# Mutating a minibinder at a tryptophan site on a Copia-like domain

A helical tryptophan, with a tyrosine and a histidine close by, marks this site on the Retrotransposon Copia-like N-terminal domain-containing protein of Linum trigynum. Loops rich in alanine and threonine flank these rings. The binder is a 93-residue helical miniprotein. All structures and outcomes here are computed predictions, plausible but never confirmed by measurement.

Target sequence: MSGETVINLDEANTIITLNPASQLPTKLSSDNFPTWRAQLLTLLRGLDFLKFLDGTHPAPTADAPVADHRRWYRQDQLLLHSILASMSPGVAPYVSAATNSRQAWMTRYGTTPNKGQV

Starting binder: SKKLDKLLKKMEAEIEAIEEIAEEAEDEGDELGKAAKKFLKTAKKLLKKLKKAIKKGNEEKGLSVVLSFAYQASDEGLISYEDMDEFMAIIDQ

Predicted starting complex, target first:
Amino acid sequence: MSGETVINLDEANTIITLNPASQLPTKLSSDNFPTWRAQLLTLLRGLDFLKFLDGTHPAPTADAPVADHRRWYRQDQLLLHSILASMSPGVAPYVSAATNSRQAWMTRYGTTPNKGQV
Amino acid sequence: SKKLDKLLKKMEAEIEAIEEIAEEAEDEGDELGKAAKKFLKTAKKLLKKLKKAIKKGNEEKGLSVVLSFAYQASDEGLISYEDMDEFMAIIDQ
């Protein structure tokens, strides 16, 4: 199953950590959203993580094994951490209530899902 | 199991809170209330699945059901960060 669209257990056993200090050096502030957005989206595109933000890779269903849920959650939380770490102190409070990466992304981007697609 | 009983109790409490959100949503502009009303159908199906898993002693299935509930409720903004943490803490015991 190695290379198709179906998530397999071997891929799910690998969690990819991010280094926001080096990978997202521009912190989101009130006046640099386009630069910050470009920095974030190009990184996530390269890692194939845009799917966490655009709704095409939701959490596993109730029929999936617990291990699939845990892997999904851990990867999402590391992505969420990186998004929050890339925010300046003046911006972070507006997003700090987010519990997943898509929620953090949607809080700053607007109200319609189709506008944030890359 | 004792873990699933704790999770059932918490899930029931969260569903009750979500029902209150849905009931108090009288304004057509209340997006949280709309999300609550929509999610409640799914939430109640998941509750039935959890109770069935507990009756059958299927802890793995019960945990998967709770995880599915917690994440979907969180994605809709219907439970807080603290509620999510509590679910995860019980699951990881």
């Amino acid at each position: 199953m190695s290379g198709e669209t179906v998530i397999n257990l071997d891929e799910a056993n690998t969690i990819i950590t991010l280094n926001p200090a080096s990978q997202l050096p521009t912190k989101l502030s009130s006046d640099n959203f386009p630069t910050w957005r470009a920095q974030l989206l190009t990184l996530l595109r390269g890692l194939d993580f845009l799917k966490f933000l655009d709704g095409t890779h939701p959490a596993p269903t109730a029929d999936a094994p617990v291990a699939d849920h845990r892997r999904w959650y851990r990867q999402d939380q590391l992505l969420l951490h990186s998004i929050l770490a890339s925010m300046s102190p003046g911006v972070a409070p507006y997003v700090s209530a987010a519990t997943n990466s898509r929620q953090a992304w949607m809080t700053r981007y607007g109200t319609t899902p189709n506008k944030g697609q890359v | 199991s004792k873990k699933l009983d704790k999770l059932l109790k918490k899930m029931e409490a969260e569903i009750e809170a979500i029902e209150e959100i849905a009931e108090e949503a009288e304004d057509e502009g209340d997006e949280l209330g709309k999300a609550a009303k929509k999610f409640l159908k799914t939430a109640k199906k998941l509750l039935k699945k959890l109770k069935k898993a507990i009756k059958k002693g299927n802890e793995e299935k019960g945990l998967s059901v709770v995880l599915s509930f917690a994440y979907q409720a969180s994605d809709e903004g219907l439970i807080s960060y603290e509620d999510m943490d509590e679910f995860m803490a019980i699951i990881d015991q």

At the start, binder helix 3 makes most of the contacts, running from target V66 past W72 to T99. Binder helix 4 reaches target R70, Y73 and T99. Each mutant is made from the best design so far and compared with it, and all mutations are in the binder.

## The edge facing target T99

The combination L46W, S74Y and G77W is computed to be strongly unfavorable. Binder S74 originally hydrogen bonds to target T99 and, through its backbone, Q103, while binder L46 and G77 only graze the target. The mutant has no reliable bound arrangement. Crowding by the large rings or loss of the flexible loop glycine could be responsible.

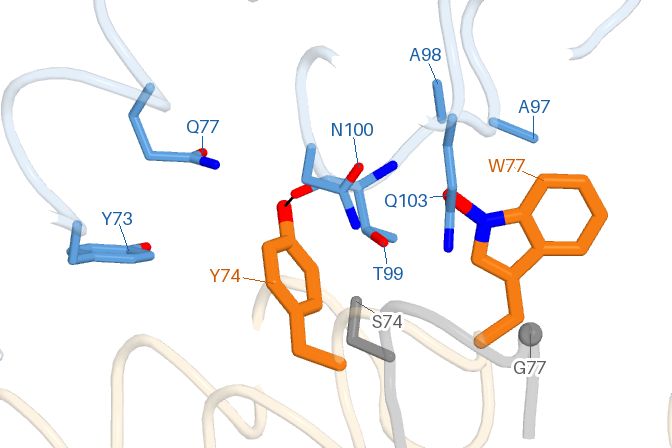
S74Y and G77W near target T99, N100 and Q103, with old side chains gray, new ones orange and target residues blue. The close-ups each come from a single predicted structure, whose polar contacts are dashed; some don't hold up in repeat predictions, and the text doesn't count them.

Y81K is computed to be favorable and is carried forward. The lysine rests against target T99 as the tyrosine does, while binder L67 loses contact with target V66. These contacts do not explain the gain, though a flexible polar chain may suit this loop better than a ring.

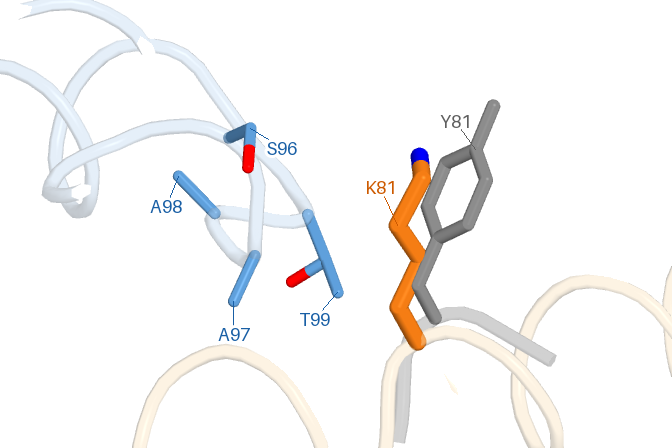
Y81K beside target S96, A97, A98 and T99.

For K81H, the computed effect is unfavorable, so lysine stays. Histidine still meets target T99, but a hydrogen bond from binder D75 to target N100 disappears. A rigid ring may again sit less easily here.

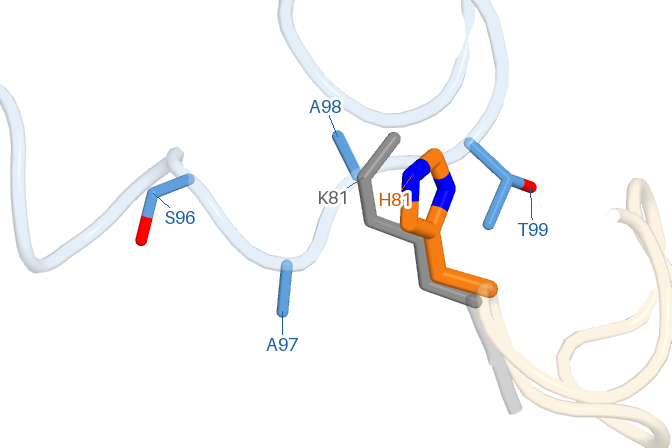
K81H beside target S96, A97, A98 and T99.

## Along binder helix 3

Together, E60P, L63K and D75G are computed to be unfavorable and are dropped. Proline gives up binder E60's hydrogen bond to the backbone of target V66, and glycine gives up the bond to target N100. The lysine still lies against target V66. New contacts from binder L67 and Y71 evidently do not compensate, and both proline and glycine may unsettle the helix.

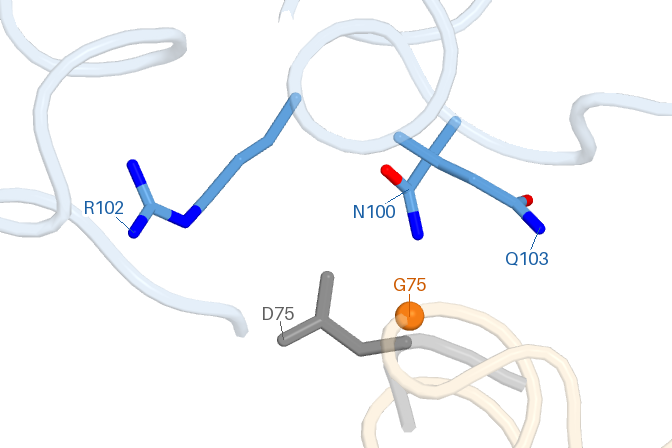
D75G near target N100, R102 and Q103.

The mutant with E60R, V65I and L67R is computed to be highly unfavorable and is discarded. Beforehand, binder E60 holds target V66, binder L67 leans on target H69, and binder V65 skims target A62. Afterward, the binder cannot be placed with confidence. Added positive charge near target R70 is one possible cause.

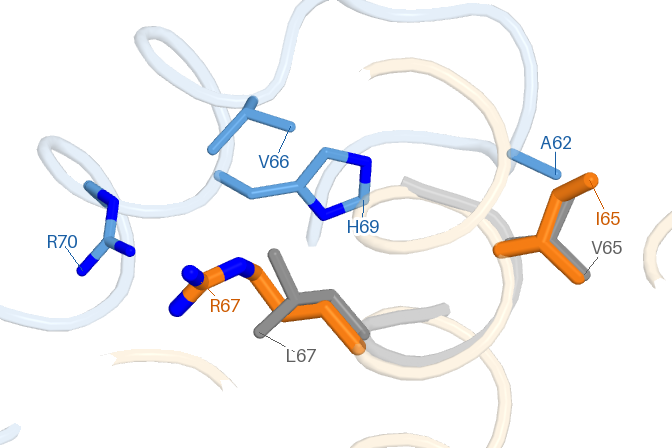
L67R and V65I, laid onto the earlier design's pose, near target A62, V66, H69 and R70.

## Around target V66 and R70

D92E is computed to be neutral, and aspartate stays. Either acid forms a salt bridge with target R70. Binder Y71 gains packing and a hydrogen bond to the backbone at target H69, without evident benefit.

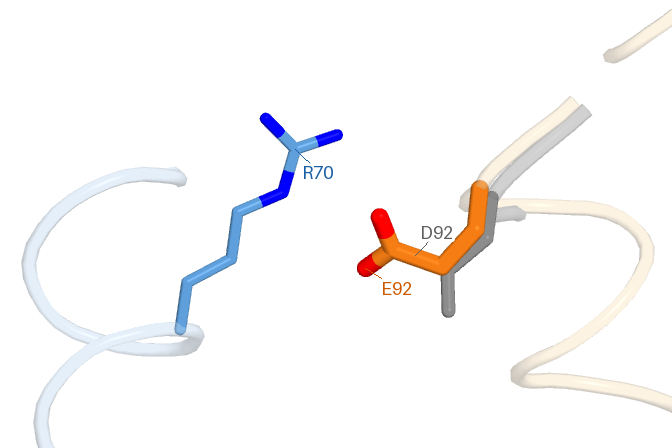
D92E beside target R70.

L63F, S64A and D92P are likewise computed to make little difference and are not kept. Phenylalanine loosens the contact with target V66, and alanine loses the serine's hydrogen bonds to the backbone of target A64 and V66. The salt bridge to target R70 gives way to bonds from the backbone of binder P92 and Q93, while binder Y71 trades target W72 for H69. Gains may offset losses.

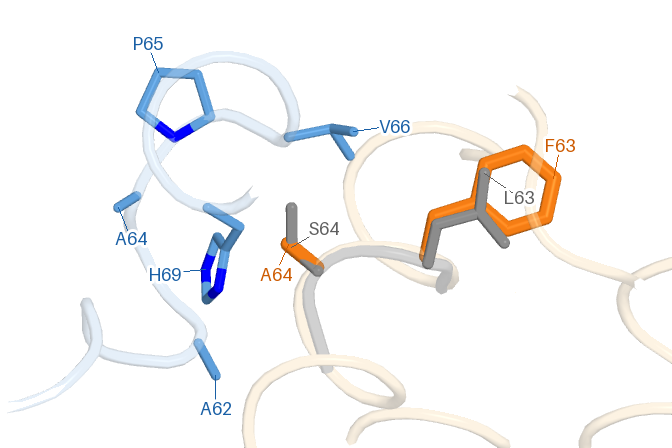
S64A and L63F near target A62, A64, V66 and H69.

On its own, S64D is computed to be strongly unfavorable, so serine remains. The serine hydrogen bonds to the target backbone, whereas the aspartate mutant finds no dependable placement. Since alanine is tolerated in the preceding combination, the likely problem is a larger, charged group in a tight space.

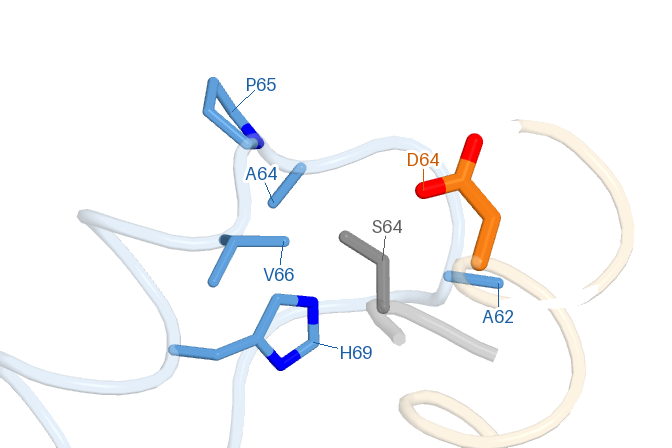
S64D near target A62, A64, P65 and V66.

I91L is computed to leave things about level and is set aside. Both side chains only brush target R70. The bond from binder Y71 to the backbone of target H69 appears again, still without a gain.

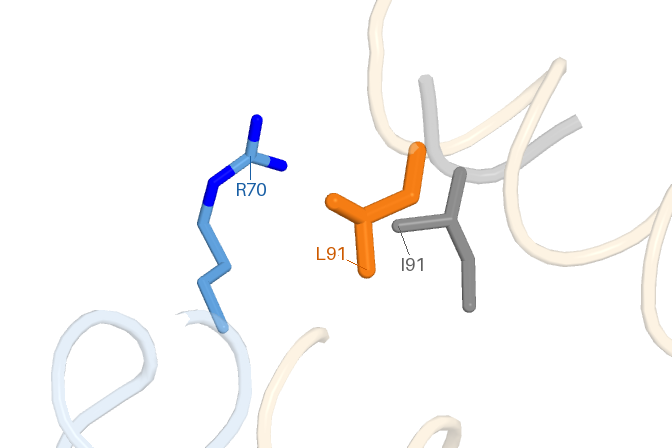
I91L beside target R70.

## The aromatic patch and its flanks

Y71F is computed to be favorable and joins K81 in the best design so far. Phenylalanine keeps the tyrosine's contacts with target A59, W72 and Y73 and adds H69. Removing the hydroxyl probably lets the ring settle among these side chains without the cost of burying a polar group.

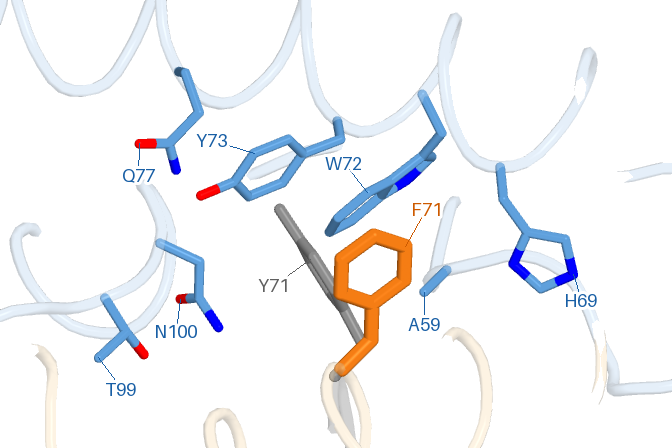
Y71F among target A59, H69, W72 and Y73.

With K49L, F71Y and S74N, the computed result is strongly unfavorable, and none is retained. Leucine loses a faint contact with target D63, and the restored tyrosine misses target W72. Asparagine bonds to target T99 and N100, but binder D75 loses its own bond to the latter. Undoing Y71F plausibly contributes, though it may not explain the whole drop.

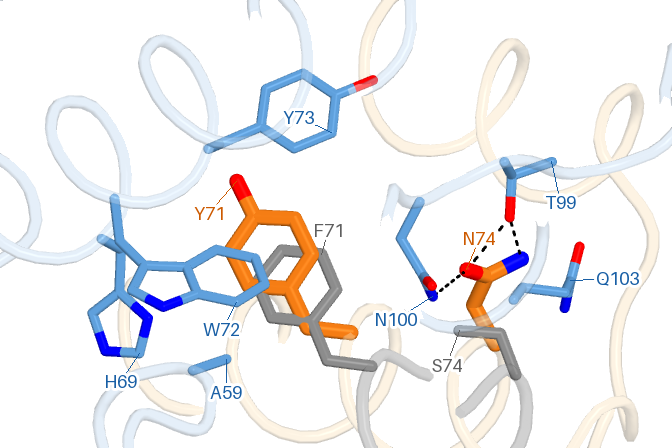
F71Y and S74N near target W72, Y73, T99 and N100.

Combining L67I, K81S and I91K is computed to be very unfavorable, leaving the best design so far unchanged. The old side chains touch target H69, T99 and, lightly, R70, respectively, while the mutant yields no trustworthy complex. A β-branched residue in the helix, a shorter reach to the loop or a lysine near target R70 could each contribute.

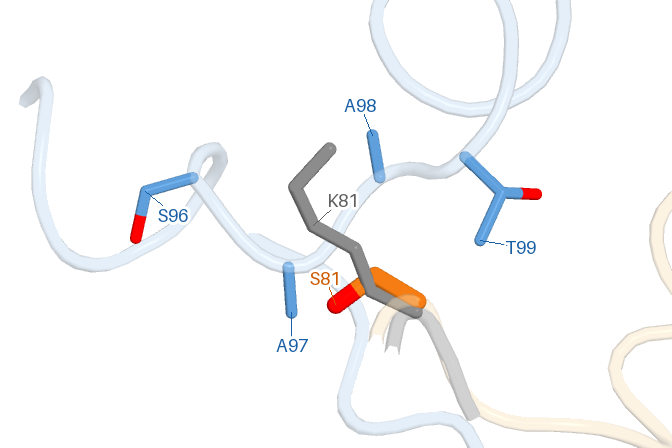
K81S, laid onto the earlier design's pose, beside target S96 through T99.

L63Y, L67H and G77T are computed to be unfavorable and are not adopted. Each new residue keeps its predecessor's partner: target V66, H69 and, faintly, Q103. The cost may lie elsewhere. Binder E60 loses its bond to target V66 and binder F71 leaves target H69, although binder K49 gains a salt bridge with target D63.

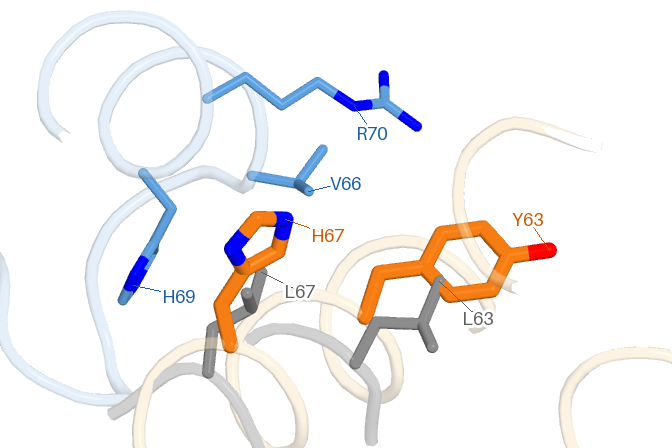
L67H and L63Y near target V66, H69 and R70.

The set S74N, D75N and K81F is computed to be sharply unfavorable and is dropped. Binder N74 bonds to target T99 and N100, but binder N75 loses the aspartate's bond to the latter. Phenylalanine puts a ring back against target T99. Farther off, binder S64 loses its bond to target V66 and binder M88 leaves target Y73, suggesting a shift across the interface.

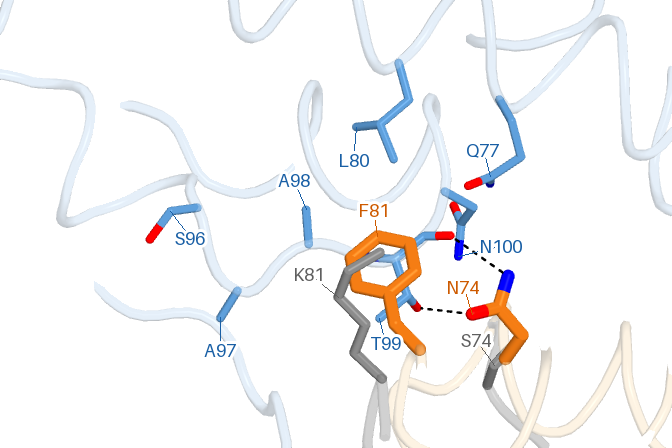
S74N and K81F near target S96 through N100.

K61M, L63V and F71L are jointly computed to be unfavorable, so the existing residues stay. Methionine removes the salt bridge to target D63, while valine preserves contact with target V66. Leucine reaches target A59, W72 and Y73 but misses H69. Either the lost charge pair or the lost ring could matter.

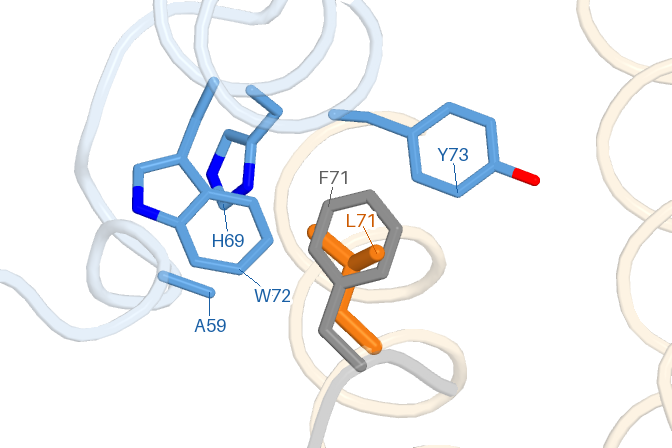
F71L among target A59, H69, W72 and Y73.

The combination L67Y, A70V and K81N is computed to be favorable and is kept. Tyrosine retains target H69 and adds packing and a hydrogen bond with target R70. Asparagine still touches target T99 and bonds to the backbone of target S96, A97 and A98, a role suited to an amide that both donates and accepts. Valine makes no persistent target contact. Binder S74 now bonds to target N100 instead of Q103, binder D75 loses its bond there, and binder M84 meets target T99. No single mutation can be given the credit.

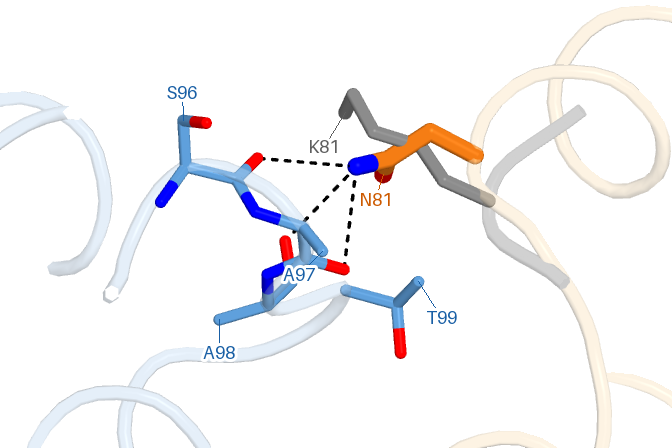
K81N beside target S96, A97, A98 and T99.

## The whole interface

The best design overall carries L67Y, A70V, Y71F and Y81N. It is computed to be far more favorable than the start, with a confidently predicted interface.

Final binder: SKKLDKLLKKMEAEIEAIEEIAEEAEDEGDELGKAAKKFLKTAKKLLKKLKKAIKKGNEEKGLSVVYSFVFQASDEGLISNEDMDEFMAIIDQ

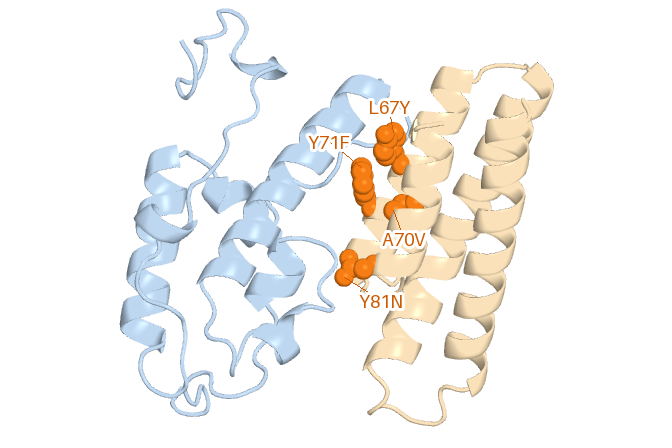
The final complex, with the target pale blue, the binder pale orange and side chains that differ from the start as orange spheres.

The predictions favor phenylalanine at binder position 71, set against target A59, H69, W72 and Y73. On one flank, they favor a small, uncharged residue at binder 64, supported by binder E60 and L63 at target V66 and binder K61 opposite target D63. On the other, they favor binder S74 and a polar, nonaromatic residue at binder 81 that can reach the target backbone. Asparagine there does best in company with binder V70 and Y67, whose ring spans target H69 and R70. Binder M84 and M88 add nonpolar contact with target T99 and Y73, and binder positions 91 and 92 tolerate conservative changes.

The predictions disfavor aspartate at binder 64 and rings at binder 81. Less certainly, since the evidence comes from combined mutations, they also disfavor enlarging binder S74 or G77, putting proline or glycine into helix 3, and adding positive charge near target R70.